# Substitutions in a minibinder against a DnaB-like replicative helicase

The target is a DnaB-like replicative helicase.

Target sequence: MENRNLSNLNPVRSVYTVIGSICQDTELLRHNDCQLKPEDFMQSLHRIVFKAINNIVFNASGDRVTNITAIDIDNYLSSYPTQYKVWNEQKGYDYIQNCLEHANKETFWQSYDLLKKMSILRAYVLEGFDVSDLYDWESEDFLAREKSIKELRKKI

Starting binder sequence: MKKRKKRKKLSEKEKRKLMIMFLEILDDLLDIAREHKGDKEIQKEIKEAMKPLFKFYDENIYGIQ

Predicted structure:
Amino acid sequence: MENRNLSNLNPVRSVYTVIGSICQDTELLRHNDCQLKPEDFMQSLHRIVFKAINNIVFNASGDRVTNITAIDIDNYLSSYPTQYKVWNEQKGYDYIQNCLEHANKETFWQSYDLLKKMSILRAYVLEGFDVSDLYDWESEDFLAREKSIKELRKKI
Amino acid sequence: MKKRKKRKKLSEKEKRKLMIMFLEILDDLLDIAREHKGDKEIQKEIKEAMKPLFKFYDENIYGIQ
Repeated sequence: MENRNLSNLNPVRSVYTVIGSICQDTELLRHNDCQLKPEDFMQSLHRIVFKAINNIVFNASGDRVTNITAIDIDNYLSSYPTQYKVWNEQKGYDYIQNCLEHANKETFWQSYDLLKKMSILRAYVLEGFDVSDLYDWESEDFLAREKSIKELRKKI
Repeated sequence: MKKRKKRKKLSEKEKRKLMIMFLEILDDLLDIAREHKGDKEIQKEIKEAMKPLFKFYDENIYGIQ
């Protein structure tokens, strides 16, 4: 059986930026180009938090929600015992703090694109495709991309 | 004789549109793969179609290939 290490397709830093940026400005989630789905988040805590945020933003019965705090998420999840257990066991407040520390509206779409790309590649792996020759994320490829970006900046 | 055209620098908005199209194409190919599960020839063709898509994406969105 071919290598199915899905953890290599889990861009946690991009998740932090995406979730943190949305928490600071929910208009990012409302943007027509934002097509986030729960399956875009590999880790259970990340998925539960996204579902909570999505419901808070789109199912609000009062004033338009413009930002979201960890307390807002905690309050929402407290009505869902199974999800609330995961939130507490996996230190949901610490997770949101990490997300907010990585929030960056200037890089939101770059982080979003990587998150979506990895999500689709995970779906292909689950269908039995070998994607190793389509996306080389090994440390050498990572270094080559960084080097190429530096060279591009010097040329512009 | 084929002449190499100077690469047009994409705006951030144009890069965004191109990335959306890329992801939509990959989703469509995934749907076909699921509809034809077990068909080795179709899955091979899908894999071969994905290669130039990733190359195009890398060259035109990042401009670093």

All structures and binding effects described here are computed predictions, and none has been measured.

## The ends of the interface

The first mutant carries R16I in binder helix 1, where Arg16 rests against target Trp109 and Tyr112 and forms a salt bridge with Asp113. In predicted binding, R16I is neither a gain nor a loss relative to the starting design, which remains the incumbent. In a shifted pose, Ile16 touches target Asp33 and Trp109, while binder Met19 reaches both aromatic rings. This packing may offset the lost salt bridge.

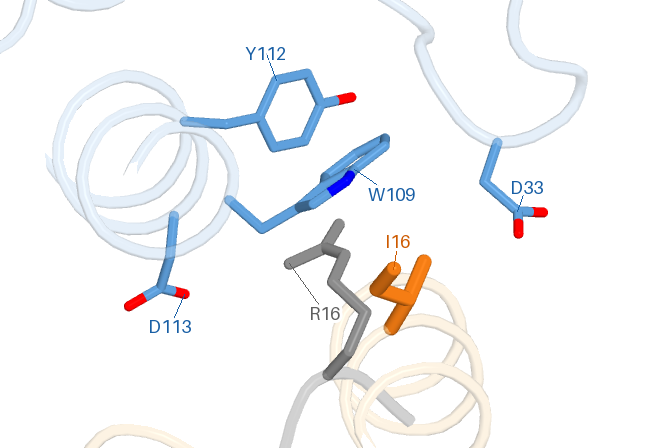
R16I, with the old side chain in gray, the new one in orange, and target Asp33, Trp109, Tyr112 and Asp113 in blue. In every panel, a dashed line is a polar contact in that particular model; a bond that most other predictions lack is treated as absent in the text.

A change is made to binder helix 2: K47I. Lys47 hydrogen-bonds to the backbone of target Asp130, pairs with Asp133 and touches Leu134. The predicted outcome for binding is a decline. The pose shifts, and Ile47 contacts only target Phe129. A hydrocarbon side chain cannot bond to the backbone of this target loop, which probably contributes to the loss.

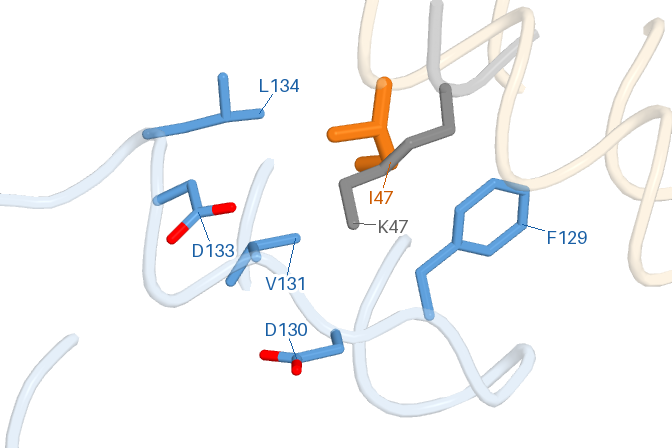
K47I beside target Phe129, Asp130, Asp133 and Leu134.

D58N alters a helix 2 aspartate that only grazes target Lys117. This mutant is likely on par with the incumbent in modelled binding. Asn58 makes marginal contact with target Lys117 and Glu140, suggesting that the negative charge contributes little in this pose.

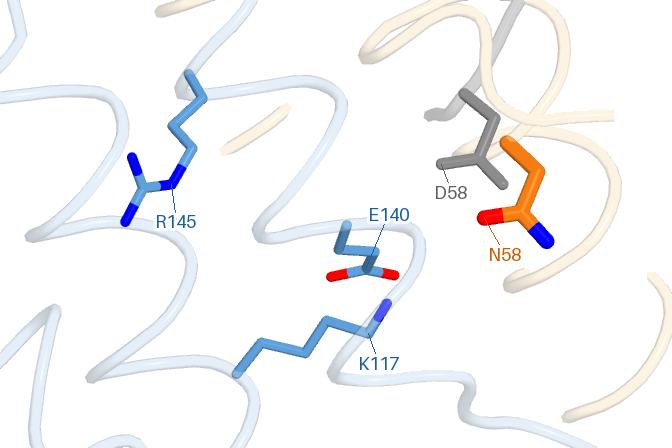
D58N with target Lys117, Glu140 and Arg145.

R34Y replaces a helix 1 arginine that lies against target Glu127 and forms a salt bridge with it. For predicted binding, R34Y is a large step backward from the incumbent. The mutant cannot be placed reliably on the target, so its contacts are unknown. A rigid, neutral ring may suit this acidic site less well than a flexible, positive chain.

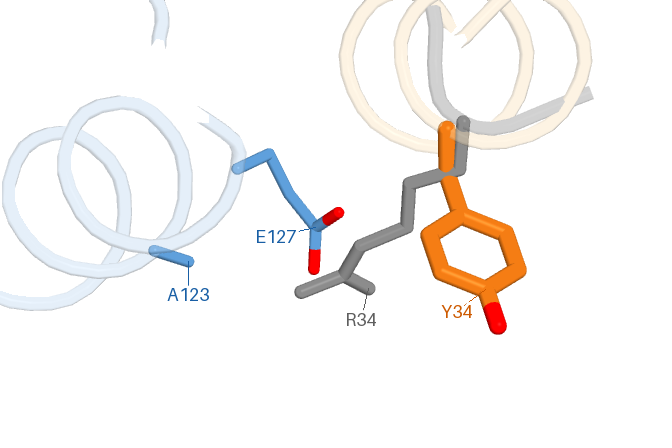
R34Y near target Ala123 and Glu127.

The binder next receives K47Q, at the lysine that engages target Asp130, Asp133 and Leu134. The predicted outcome is a large improvement in binding, and this mutant becomes the incumbent. Gln47 keeps the hydrogen bond to the target Asp130 backbone and lies against Phe129 and Asp130, without the salt bridge. The pose shifts, bringing binder Arg16, Leu26 and Leu30 against target Asp33, Tyr124 and Glu127, respectively. The gain may owe more to this reseating of helix 1 than to glutamine itself.

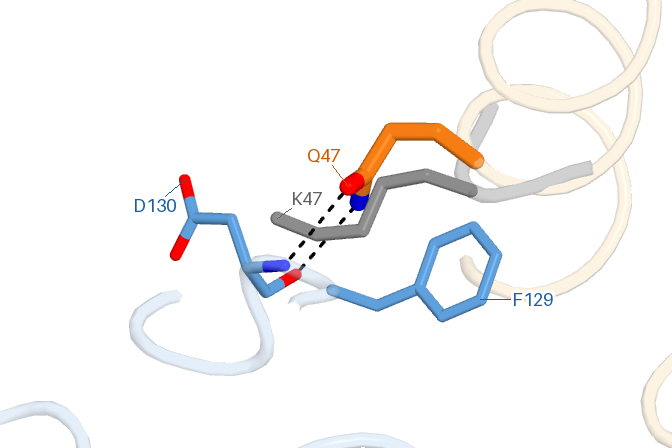
K47Q with target Phe129 and Asp130, the old binder overlaid on the new pose.

M19T shortens a helix 1 methionine that leans on target Asp113. The mutant is predicted to be a far poorer binder than the incumbent. Thr19 hardly reaches that aspartate, and binder Tyr57 and Asp58 also lose contacts, although Lys51 and Tyr62 gain some. Threonine probably lacks the reach needed here, and its branched side chain is less favorable in a helix.

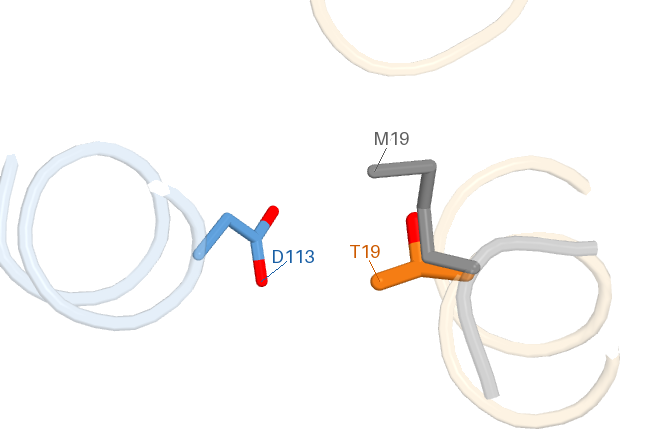
M19T with target Asp113, the old binder overlaid on the new pose.

## The outer and inner faces of binder helix 2

E45R reverses the charge of binder Glu45, which has no lasting contact with the target. In terms of predicted binding, E45R is an improvement over the incumbent, and it is carried forward with K47Q. Arg45 makes no lasting contact either, but the pose shifts and binder Lys51 meets target Asp133. Direct contacts do not explain the gain; longer-range attraction to the acidic target loop is one possibility.

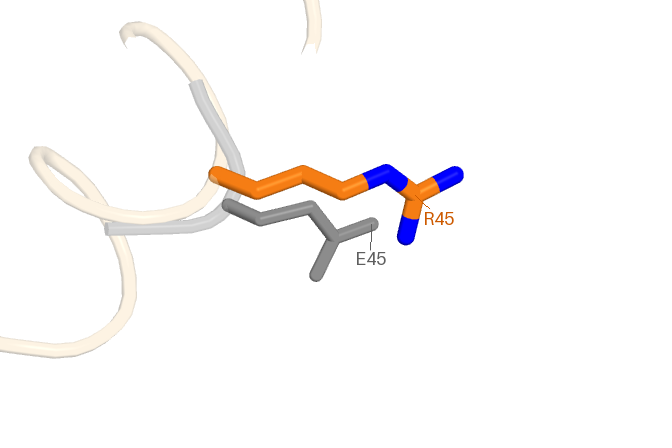
E45R, with the old binder overlaid on the new pose and no target residue near enough to draw.

Further along the helix, the binder receives D58V. In the incumbent, Asp58 now sits against target Lys117 and forms a salt bridge with it. The computed result for binding is a steep decline. Val58 still touches the lysine but cannot pair with its charge, and binder Tyr57 loses its contacts with target Asp113. The lost salt bridge is a plausible cause, since the tolerated D58N was made in a pose that lacked it.

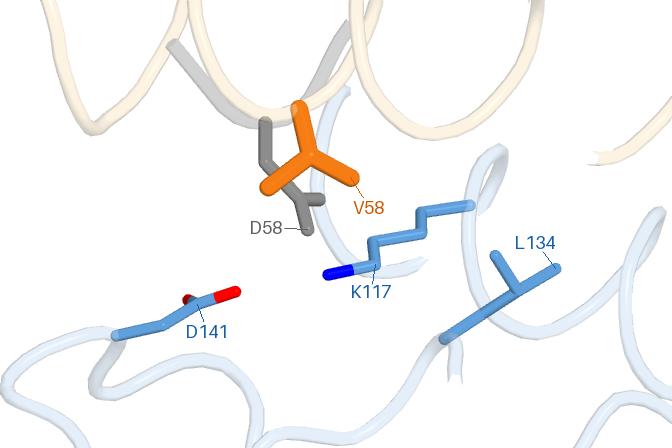
D58V with target Lys117, Leu134 and Asp141.

## Binder helix 1 along target Ile120, Tyr124 and Glu127

L26W enlarges binder Leu26, which contacts target Ile120 and Tyr124 and hydrogen-bonds to that tyrosine through its own backbone. The mutant is expected to bind far less well than the incumbent. Trp26 keeps the hydrogen bond and the isoleucine contact but no longer packs against the tyrosine. The pose shifts and binder Ile20 and Tyr57 lose contacts, suggesting that the indole is too bulky for this central site.

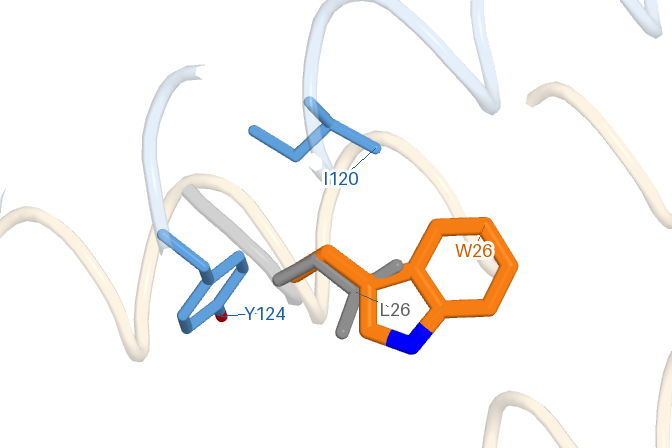
L26W against target Ile120 and Tyr124.

Another substitution, L26N, replaces the same leucine beside target Ile120 and Tyr124. The predicted outcome for binding is an improvement, and L26N joins K47Q and E45R in the incumbent. Asn26 touches both target residues and hydrogen-bonds to the tyrosine through its side chain. Binder Phe22 and Leu23 now reach target Ile120, though a few contacts elsewhere lapse. The small amide probably supplies a partner for the tyrosine hydroxyl while leaving room for its neighbors to pack.

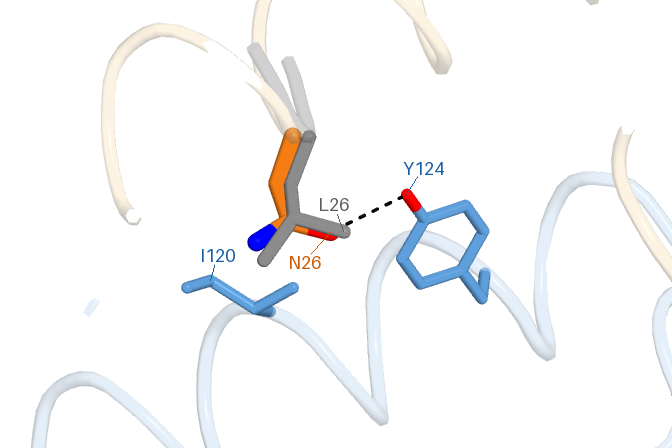
L26N against target Ile120 and Tyr124.

R34K exchanges the binder arginine paired with target Glu127 for another basic residue. In modelled binding, it neither gains nor loses ground, and the incumbent stands. Lys34 still touches the glutamate but forms no salt bridge. Taken with R34Y, this suggests that a flexible, positive side chain matters more than the bridge itself.

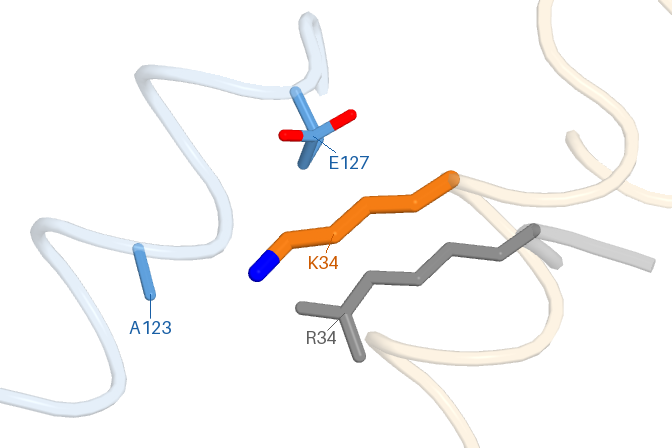
R34K near target Ala123 and Glu127.

The next change to the binder is D27N, at an aspartate that forms a salt bridge with target Lys37. Predicted binding is essentially unchanged. Asn27 has no persistent target contact, and the binder's own Lys37 loses its bridge to target Glu127. These ion pairs may add little, as is common where water competes for the charges.

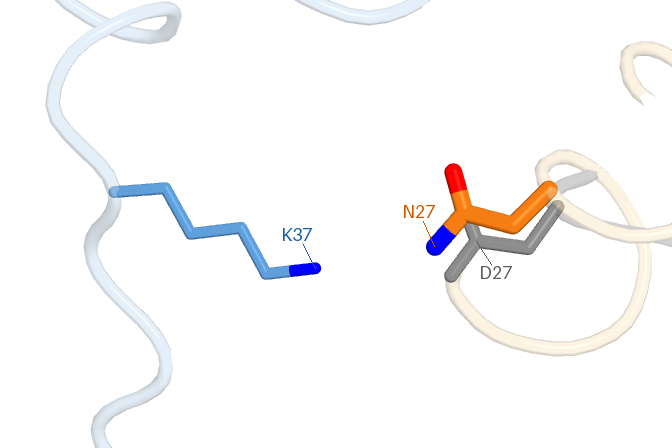
D27N beside target Lys37.

L29E puts a charge in place of binder Leu29, which only brushes target Tyr124. The mutant is expected to bind about as well as the incumbent and is not retained. Glu29 packs against the tyrosine, while binder Leu23, Lys51 and Tyr62 each lose a contact. The local gain and the distant losses may cancel.

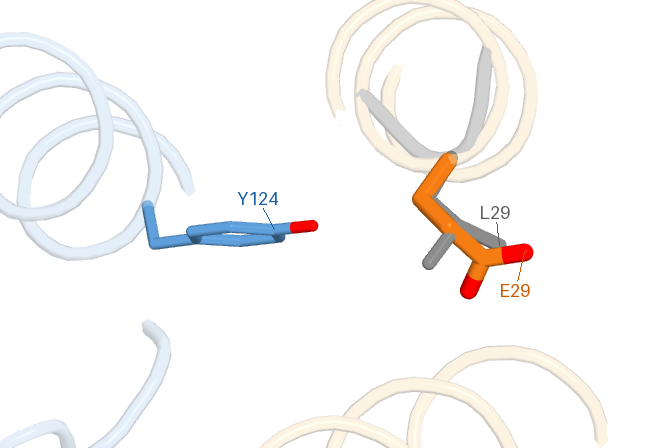
L29E beside target Tyr124.

## Binder helix 2 along target Lys117 and the Phe129 loop

F54N replaces binder Phe54, whose ring sits among target Lys117, Leu121, Tyr124 and Leu134. In predicted binding, F54N is a step backward from the incumbent. Of those target residues, Asn54 reaches only Leu134. A small polar group probably cannot cover this broad, largely nonpolar patch.

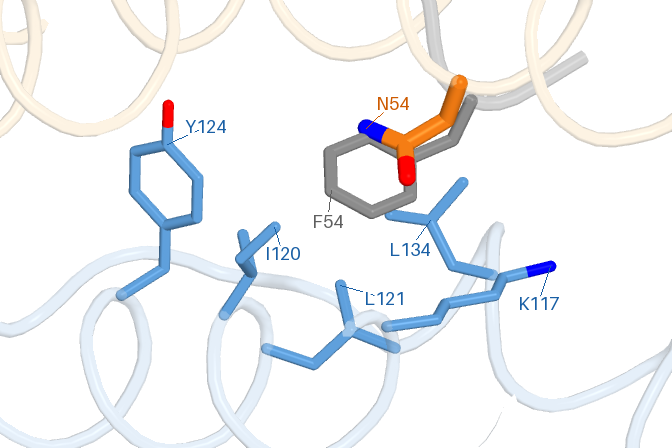
F54N among target Lys117, Ile120, Leu121, Tyr124 and Leu134.

Near its C-terminus the binder receives Y62H, at a tyrosine resting on target Leu114 and Glu140. The computed outcome is no appreciable change in binding. His62 only skims target Leu114 and Lys117, so the tyrosine's packing at this edge appears dispensable.

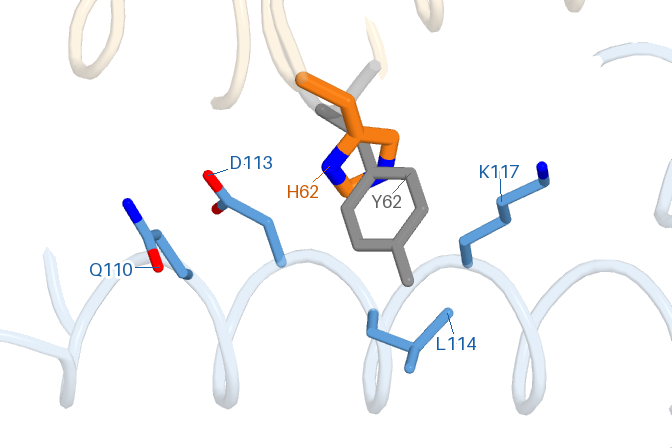
Y62H with target Gln110, Asp113, Leu114 and Lys117, the old binder overlaid on the new pose.

Y57F removes the hydroxyl from binder Tyr57, which hydrogen-bonds to the backbone of target Asp113 and lies along Lys117. Its predicted binding is on par with the incumbent's. Phe57 keeps the lysine contact, and binder Tyr62 takes over the backbone hydrogen bond. Either the ring is sufficient or the nearby tyrosine compensates.

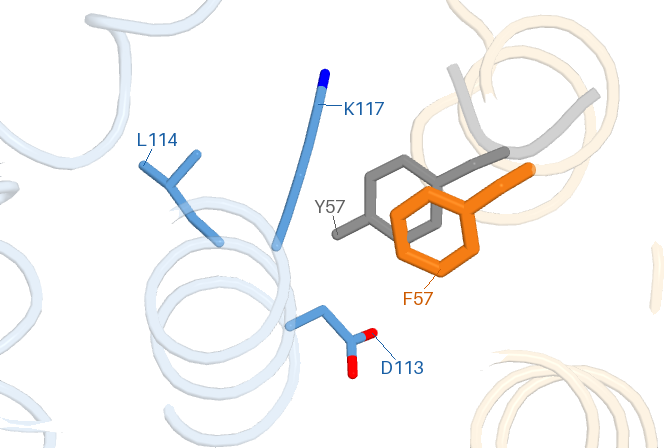
Y57F with target Asp113, Leu114 and Lys117.

Q47K restores the starting lysine in place of binder Gln47, which touches target Phe129 and Asp130 and bonds to the latter's backbone. For predicted binding, this is neither a gain nor a loss, and glutamine stays. Lys47 keeps the hydrogen bond and the phenylalanine contact, and regains the salt bridge to target Asp133. The earlier advantage of glutamine thus seems to depend on context, fading once E45R and L26N are present.

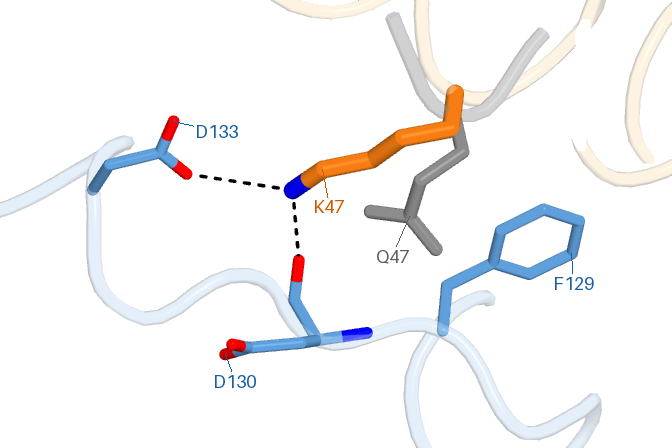
Q47K beside target Phe129, Asp130 and Asp133.

One turn earlier in the helix, Q43K changes a binder glutamine that lies against target Phe129. The expected outcome for binding is no real change, and the incumbent is kept. Lys43 preserves that contact and adds a hydrogen bond to the backbone of target Glu127. Either side chain can apparently cover the ring, and the added bond brings no evident benefit.

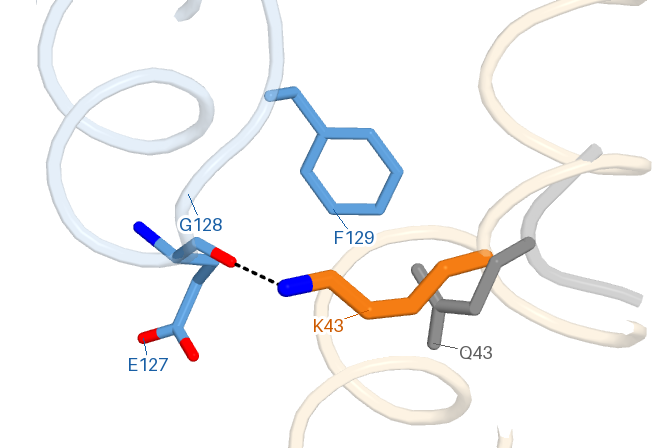
Q43K beside target Glu127, Gly128 and Phe129.

## The interface as a whole

The best design carries L26N, E45R and K47Q and is predicted to bind far better than the starting design.

Final binder sequence: MKKRKKRKKLSEKEKRKLMIMFLEINDDLLDIAREHKGDKEIQKRIQEAMKPLFKFYDENIYGIQ

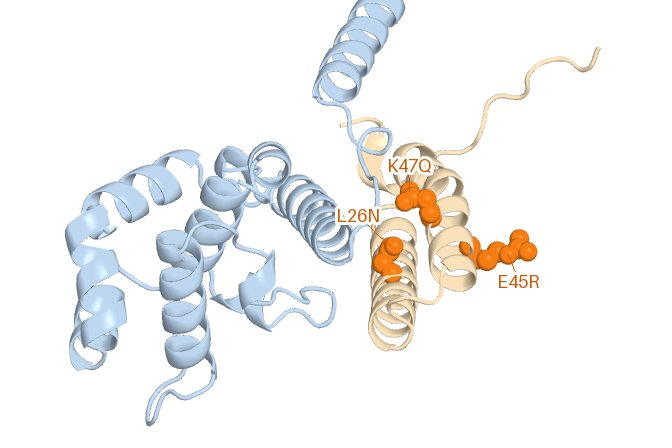
The final complex, with the target in pale blue, the binder in pale orange and the side chains that differ from the start as orange spheres.

The predictions favor two binder helices that cover the target's nonpolar surface at Ile120, Leu121, Tyr124, Phe129 and Leu134. At the center, they favor a large hydrophobic ring at binder position 54 and a compact residue at 26, preferably an asparagine that bonds to target Tyr124. Binder Leu23, Leu30, Ile46 and Met50 also line this surface, although no mutant tests them.

Around that center, the predictions favor a long side chain at binder position 19, a flexible cation at 34, a hydrogen-bond donor at 47 for the target Asp130 backbone, and aspartate at 58 when it can pair with target Lys117. Arginine is preferred to glutamate at binder position 45, despite making no steady contact. Positions 16, 27, 29, 43, 57 and 62 each tolerate the one substitution tried. The choices predicted to weaken binding, and so to avoid, are bulky aromatics at 26 or 34, a small polar residue at 54, and the β-branched residues threonine at 19, isoleucine at 47 and valine at 58.